The target is a Knr4/Smi1-like domain-containing protein from Pseudomonadota: MPSIPNEYINYVRTKGAFEGLTRDETEPGYVALWPLEELTKNNADIEIEMYAPGFVAFGGNGGGEVLAFDATGAVFMLPLIGMESKYATRIAEDFKELTTRFEI

The starting binder is a nanobody of 123 residues: EVQLVESGGGLVKPGGSLRLSCAASGFPFRLGSMAWFRQAPGKEREFVSAITYAGLTYYADSVKGRFTISRDNAKNSLYLQMNSLRAEDTAVYYCARVIKWDPRSLELTLDYWGQGTLVTVSS

The predicted pose of the binder on its target:
């Protein structure tokens, strides 16, 4: 699994694990970030190393997809059911850009 | 495979209460969002309530203050406590797994549902 970007760690430590809407017509529409202490357990529970090697999950879209970083820190969505790397869809260039979409 | 099994429906008088349950299997329940929908005879299916991964809850205006959604992640179960029931609450109630959330309209895209449990509110 890739390392979690420092921007994610710093964000969650200082602002908490955001859960809420993104701006109109931006992906993913809804975001639920995972607390830092849940990252290891949640990635193990979804077996991401087996089904989507090269990704580390950090949250969800409030539904059937997880949000994940690749090795470059780019943000993808992966389906929870039928997860495979080939189904990953890139939605942001990095976590910092993703946070500009949060409706605080 | 994903399975959702509702229970707890029945006949109840106006002003009464029922508690619906939904047993879930085949997916990581604690990481997903879940919802209740209902369909009255001759009507379209309508949103009732939703609960997110983090436990945030949402309600249709018609049930707010009377219905309470909850979840038990240890039992992979979703619940709907229905109080102060009215004749217009008569419907088949479905639990469903949410795959996408439209925040502006409480419109949810769902991929799996149960077979439903009938709630009849009648004298």
């Amino acid at each position: 699994m890739p390392s979690i970007p420092n921007e994610y760690i710093n964000y969650v430590r200082t602002k908490g694990a955001f859960e809420g809407l993104t701006r109109d017509e931006t992906e993913p529409g809804y975001v639920a970030l995972w607390p830092l202490e849940e990252l290891t357990k949640n990635n193990a529970d979804i077996e991401i190393e087996m089904y989507a090697p090269g990704f580390v999950a950090f949250g969800g879209n409030g539904g059937g997809e997880v949000l994940a970083f690749d090795a470059t820190g780019a943000v993808f969505m992966l389906p929870l059911i039928g997860m495979e790397s080939k189904y990953a869809t890139r939605i942001a260039e990095d976590f910092k850009e993703l946070t500009t979409r949060f409706e605080i | 495979e994903v399975q959702l099994v509702e229970s707890g429906g029945g006949l109840v008088k106006p002003g009464g209460s029922l508690r619906l349950s939904c047993a879930a299997s085949g997916f990581p329940f604690r990481l997903g969002s879940m919802a209740w929908f209902r369909q009255a005879p001759g009507k379209e299916r309508e949103f009732v309530s939703a609960i997110t991964y983090a436990g945030l809850t949402y309600y249709a205006d018609s049930v707010k203050g009377r219905f309470t959604i909850s979840r038990d992640n240890a039992k992979n179960s979703l619940y709907l406590q229905m109080n102060s029931l009215r004749a217009e609450d008569t419907a088949v109630y479905y639990c469903a797994r949410v795959i996408k959330w439209d925040p502006r309209s409480l419109e949810l895209t769902l991929d799996y549902w149960g077979q439903g449990t009938l709630v009849t509110v009648s004298s």

Both chains are numbered sequentially, without an antibody scheme. The binder's CDR1 meets a helical patch of the target around Lys41, Asn42 and Asp45, while CDR2 covers strand residues Glu19, Tyr30 and Ala32. CDR3 follows the target's glycine-rich loop, Gly62 to Gly64, and also reaches Leu21 and Ile81. All structures and binding effects are computed, not measured. Each mutant is compared with its parent, the best design so far.

## Mutant 1: R30W and V98L

R30W and V98L are evaluated together, and the prediction is unfavorable. In the parent, Arg30 forms a salt bridge with target Asp45 and a hydrogen bond with Asn42, while Val98 pairs its backbone with target Gly64. The mutant cannot be placed reliably, so the cause is uncertain, although tryptophan could not keep the salt bridge.

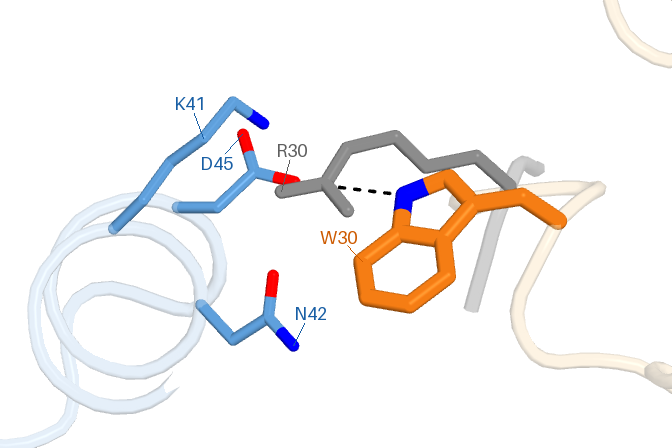
R30W beside target Lys41, Asn42 and Asp45, with the old side chain gray, the new one orange and target residues blue. Throughout, dashed lines are the polar contacts of just the one model drawn; the text follows the consensus of the predictions, so the two can differ.

## Mutant 2: G32W and S105R

The predicted effect of G32W with S105R is favorable for binding. In CDR1, Gly32 only grazes target Gly63, whereas Trp32 lies against Gly63, Gly64, Leu80 and Ile81. In CDR3, Arg105 just reaches target Glu25, where serine had no steady partner. Covering nonpolar surface plausibly outweighs the contacts lost by binder Tyr58 and Arg97, though the two changes are not separated. This mutant becomes the parent.

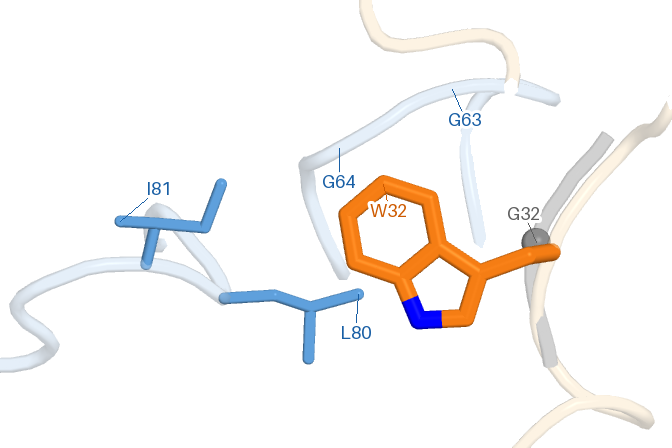
G32W with target Gly63, Gly64, Leu80 and Ile81.

## Mutant 3: R30H

R30H is computed to bind about as well as the parent. Histidine gives up the salt bridge to target Asp45 but hydrogen-bonds to both Asp45 and Asn42, and removes a positive charge near target Lys41. These effects may offset each other. Binder Trp32 also loses its packing on target Gly63, and the parent stays.

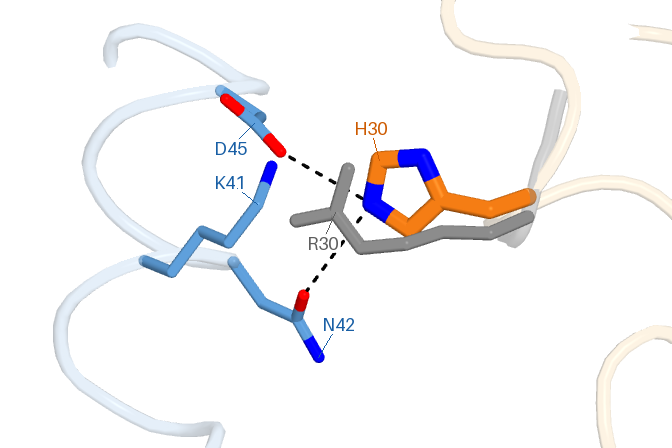
R30H with target Lys41, Asn42 and Asp45.

## Mutant 4: R104E

The R104E variant is dropped, as it is predicted to bind worse. Arg104 in CDR3 rests on target Leu21, hydrogen-bonds to the Thr22 backbone and pairs with Glu103. No dependable pose emerges for the mutant, but a carboxylate would presumably be repelled by this acidic region.

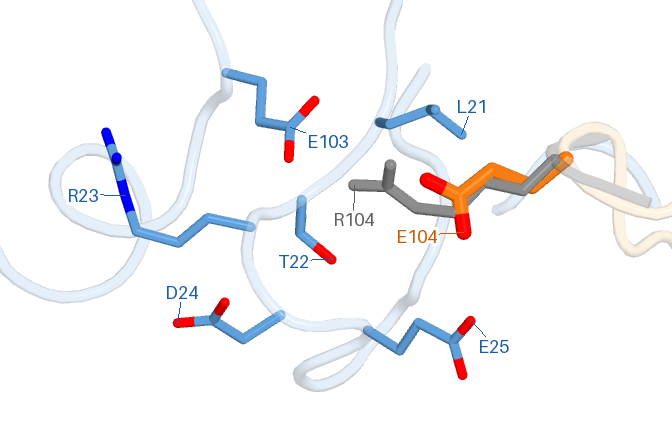
R104E with target Leu21, Thr22, Asp24, Glu25 and Glu103.

## Mutant 5: G55N and W101S

Calculations indicate that G55N with W101S disfavors complex formation. Binder Gly55 lightly touches target Glu19, and Trp101 packs against target Tyr30. The mutant's placement is uncertain; losing the aromatic ring or restricting the flexible CDR2 glycine position could each be responsible.

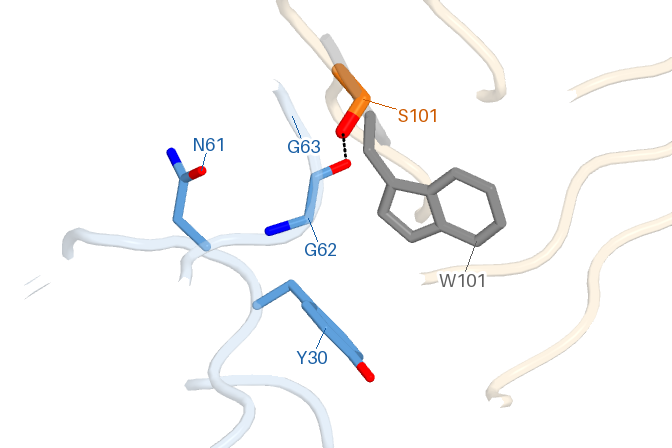
W101S with target Tyr30, Asn61, Gly62 and Gly63.

## Mutant 6: L31D and Y53H

When L31D and Y53H are evaluated, the prediction is strongly unfavorable. The parent's Leu31 lies on target Asn42, and its Tyr53 packs and hydrogen-bonds with target Ala32 and Trp34. Burying a charge in place of leucine could be costly, but with paired changes and no trustworthy pose, this remains conjecture.

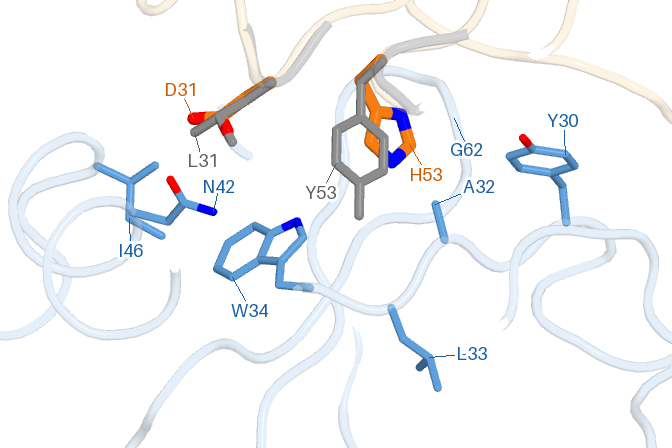
Y53H and L31D laid onto the parent's pose, near target Ala32, Trp34 and Asn42.

## Mutant 7: L56K

The modelled effect of L56K is neutral for binding. Leu56 in CDR2 leans on target Glu19, whereas lysine only brushes Glu19 and Tyr30, and binder Trp32 loses its packing on target Gly63. The opposite charges form no salt bridge, which may explain why nothing is gained.

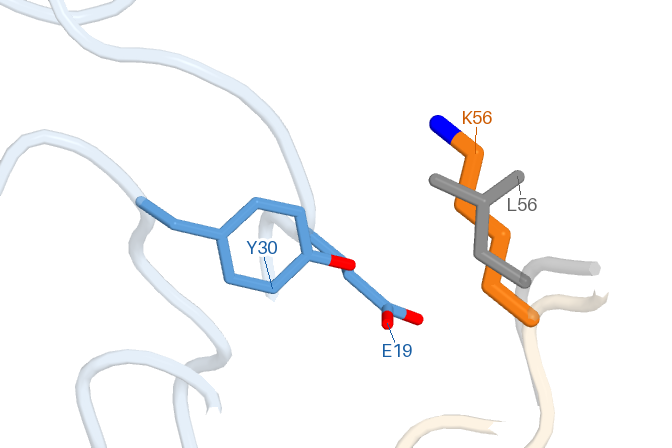
L56K with target Glu19 and Tyr30.

## Mutant 8: L56S

L56S is predicted to be a large improvement on the parent. Serine replaces leucine's packing against target Glu19 with a hydrogen bond, while binder Thr52 gives up its own bond to that residue. A short hydroxyl side chain appears to suit this carboxylate better than either leucine or the long, flexible lysine. Ser56 is carried forward.

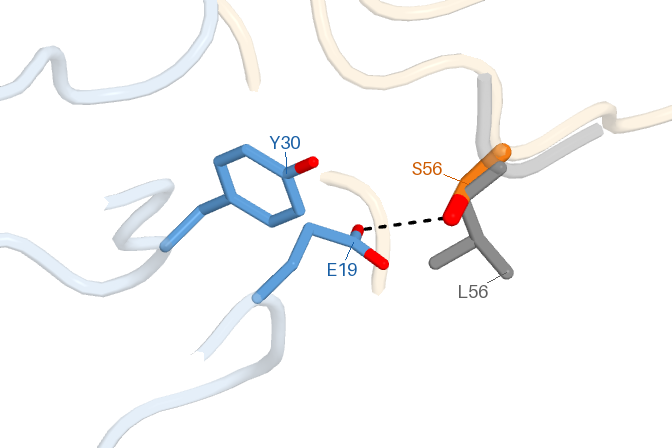
L56S with target Glu19 and Tyr30.

## Mutant 9: Y58Q

The Y58Q variant brings no predicted gain or loss. Tyr58 in CDR2 now only skims target Tyr30, and glutamine finds no lasting contact, suggesting a peripheral position. Elsewhere, binder Arg104 gains a salt bridge to target Asp24, and Trp101 loses its packing on target Tyr30. The parent stays.

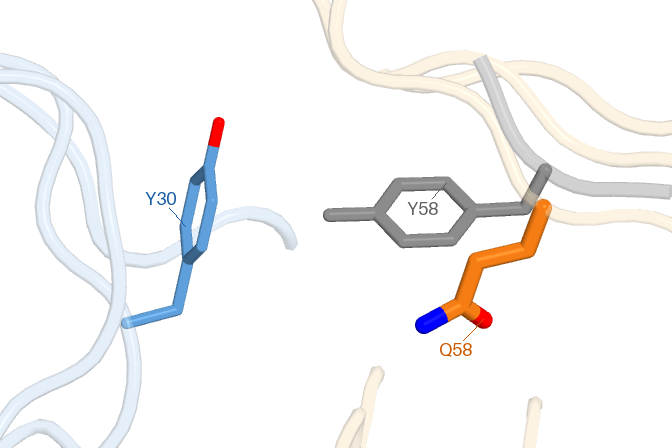
Y58Q with target Tyr30.

## Mutant 10: V98L

Calculations indicate that V98L alone disfavors complex formation. Valine and leucine both make only glancing contact with the target's glycine-rich loop, and binder Arg104 even gains a salt bridge to target Asp24. The contacts do not explain the decline, but this change may also have contributed to that of mutant 1.

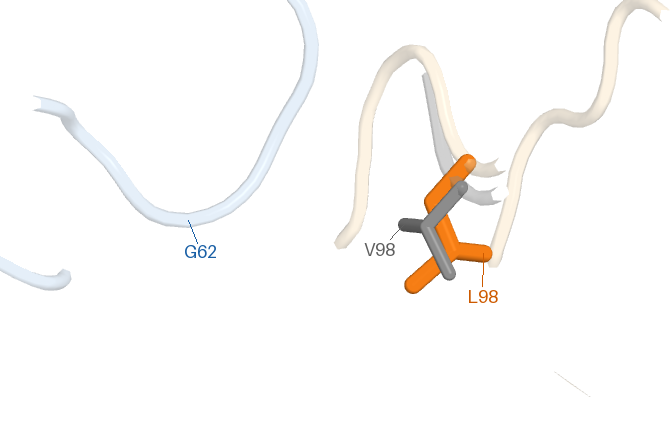
V98L with target Gly62.

## Mutant 11: Y53T

Y53T is evaluated, and the prediction is neutral. In this parent, Tyr53 packs against target Ala32, Gly60 and Gly62 and hydrogen-bonds to the backbones of the first two. Threonine scarcely reaches Ala32, so the contacts leave its tolerance unexplained. The parent keeps tyrosine.

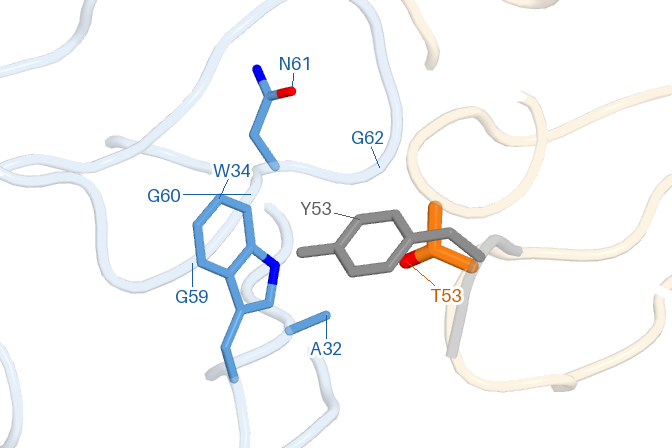
Y53T with target Ala32, Trp34 and Gly59 to Gly62.

## Mutant 12: S33R and R104N

The predicted effect of S33R with R104N is strongly unfavorable. Ser33 in CDR1 hydrogen-bonds to the backbone of target Gly62, where arginine may not fit. Asparagine at binder position 104 could not maintain the salt bridge to target Glu103. Either could matter, and the mutant has no reliable pose to distinguish them.

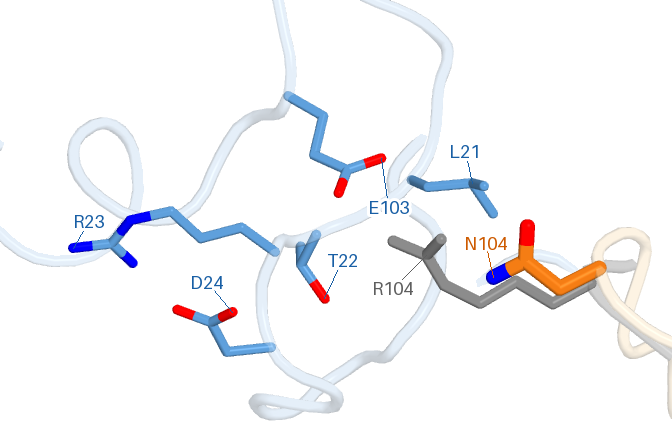
R104N with target Leu21 to Asp24 and Glu103.

## Mutant 13: R30H

R30H, now in the presence of Ser56, is a computed improvement on the parent. Histidine again hydrogen-bonds to target Asn42 and Asp45 and avoids arginine's like-charge approach to Lys41. These local contacts match those of mutant 3, so they do not explain the different outcome, which seems to depend on the rest of the binder. His30 is carried forward.

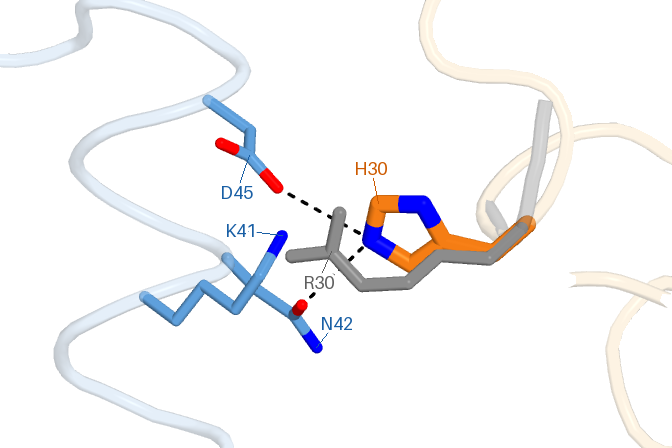
R30H with target Lys41, Asn42 and Asp45.

## Mutant 14: Y53F and V98G

The variant with Y53F and V98G is dropped, with far worse predicted binding. Phe53 preserves the ring's packing but loses the hydrogen bonds to target Ala32 and Gly60. Gly98 remains marginal to the interface, while neighboring Ile99 loses its packing on target Ile81. Since threonine is tolerated at 53 without those bonds, a loosened CDR3 is a plausible, untested cause.

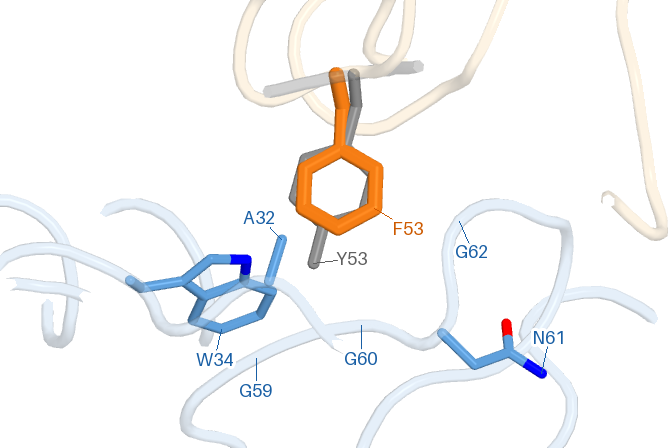
Y53F with target Ala32, Trp34 and Gly59 to Gly62.

## Mutant 15: Y53I and K100T

Calculations indicate that Y53I with K100T disfavors complex formation. Ile53 retains only the packing against target Ala32, and Thr100 in CDR3 loses lysine's faint contact with target Gly63. Position 53 has already accepted a smaller residue, so lost contacts alone are an incomplete explanation, and neither change can be singled out.

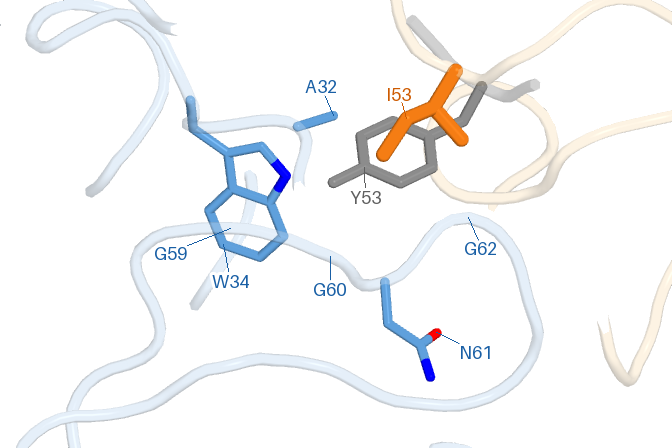
Y53I with target Ala32, Trp34 and Gly59 to Gly62.

## Mutant 16: Y53T and W101F

Y53T and W101F are evaluated together, and the prediction is favorable. Thr53 again only grazes target Ala32. Phe101 keeps tryptophan's packing on target Tyr30 and Gly62 without its bond to the Asn61 backbone, and binder Pro103 now also meets Tyr30. The smaller side chains may let the loops settle more closely, though W101F is not tested alone. Both changes enter the parent.

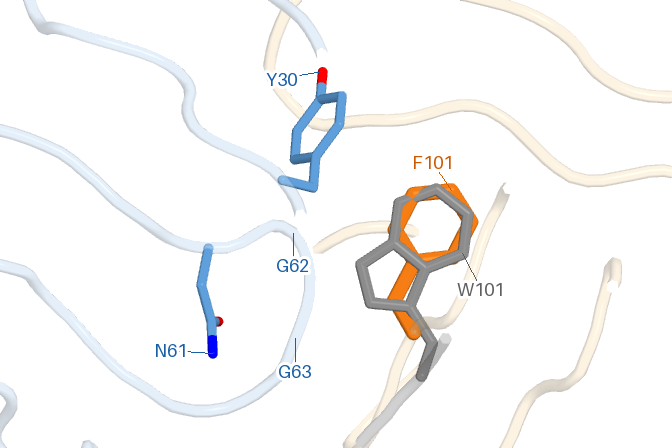
W101F with target Tyr30, Asn61, Gly62 and Gly63.

## Mutant 17: F101Y

F101Y is predicted to be a large regression from the parent. Tyrosine still lies on target Tyr30 but no longer on Gly62. Binder Thr52 loses its packing and hydrogen bond with Tyr30, and Arg104 comes away from target Leu21. The added hydroxyl seems to be poorly accommodated, disturbing neighboring contacts.

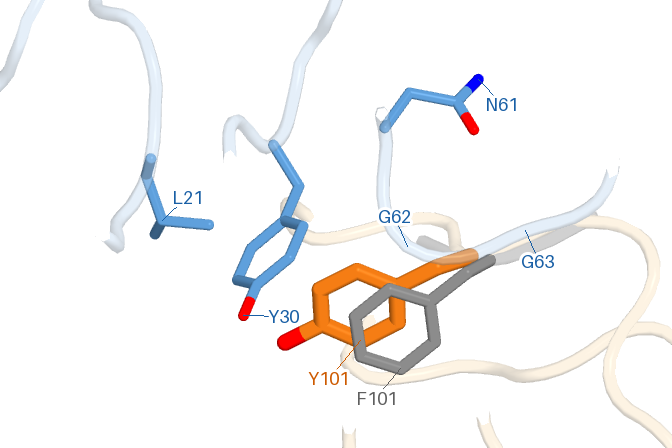
F101Y with target Leu21, Tyr30 and Asn61 to Gly63.

## Mutant 18: W32Q

The W32Q variant is dropped, as it is expected to bind far worse. Tryptophan covers target Gly64, Leu80 and Ile81, a patch that glutamine hardly reaches, and binder Arg97 replaces Ile99 against Ile81. This single change supports the inference that the patch needs a large, mostly nonpolar partner.

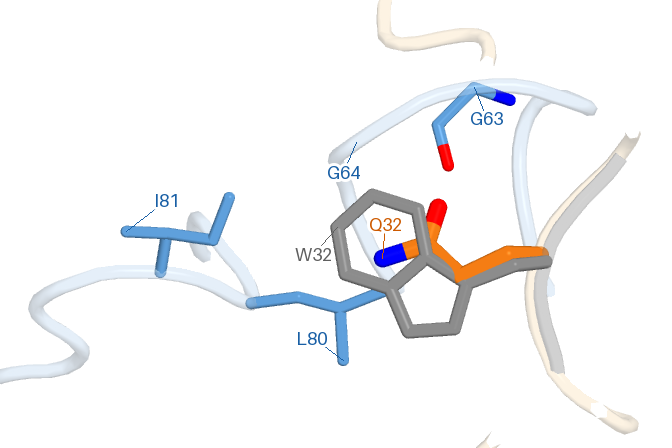
W32Q with target Gly63, Gly64, Leu80 and Ile81.

## Mutant 19: I99L and R104T

Calculations indicate that I99L with R104T disfavors complex formation. Leu99 keeps the backbone hydrogen bond to target Gly64 but loses isoleucine's packing on Ile81. Thr104 retains none of arginine's contacts with target Leu21, Thr22 and Glu103. Both CDR3 losses may contribute, and the parent stays.

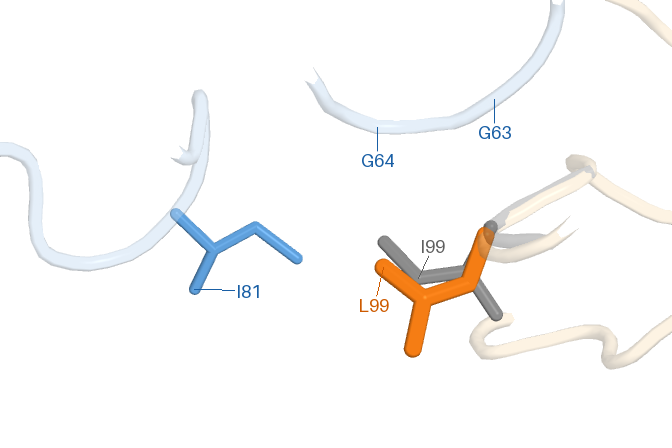
I99L with target Gly63, Gly64 and Ile81.

## The resulting interface

The best design overall is mutant 16, which carries R30H, G32W, Y53T, L56S, W101F and S105R. Its interface is modelled with confidence, and it is predicted to bind far better than the start.

Its sequence is: EVQLVESGGGLVKPGGSLRLSCAASGFPFHLWSMAWFRQAPGKEREFVSAITTAGSTYYADSVKGRFTISRDNAKNSLYLQMNSLRAEDTAVYYCARVIKFDPRRLELTLDYWGQGTLVTVSS

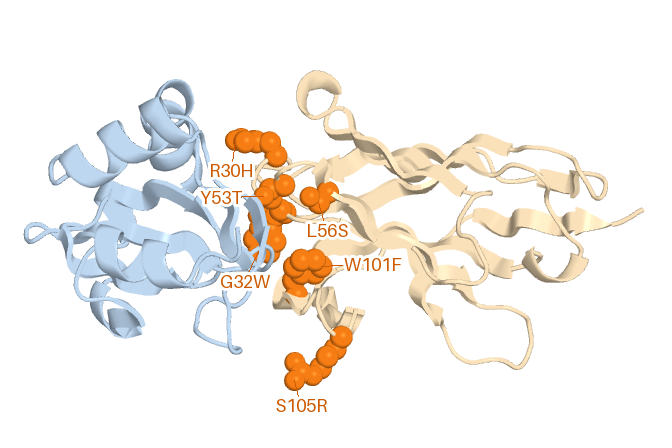
The final complex, with the target pale blue, the binder pale orange and side chains that differ from the start as orange spheres.

The predictions favor a nonpolar center. Binder Trp32 covers target Gly64, Leu80 and Ile81, Ile99 adjoins Ile81, and Phe101 and Pro103 meet target Tyr30. The target's glycine-rich loop offers backbone hydrogen bonds, taken up by the binder's small Ser33 and the main chain of Ile99.

Around this center, they favor well-matched polar groups: Ser56 for target Glu19, His30 (once Ser56 is present) for target Asn42 and Asp45, and a long, positive Arg104 for target Leu21, Thr22 and Glu103. Binder Leu31 rests on target Trp34 and Asn42, and Arg105 pairs with target Glu25, although neither position is tested alone. Binder position 53 tolerates threonine, and 58 tolerates glutamine.

The predictions argue against glutamine at binder position 32, leucine at 98, tyrosine at 101 and a negative charge at 104. Aspartate at 31, arginine at 33, glycine at 98, serine at 101 and shorter residues at 104 also warrant caution, though that evidence comes only from paired changes.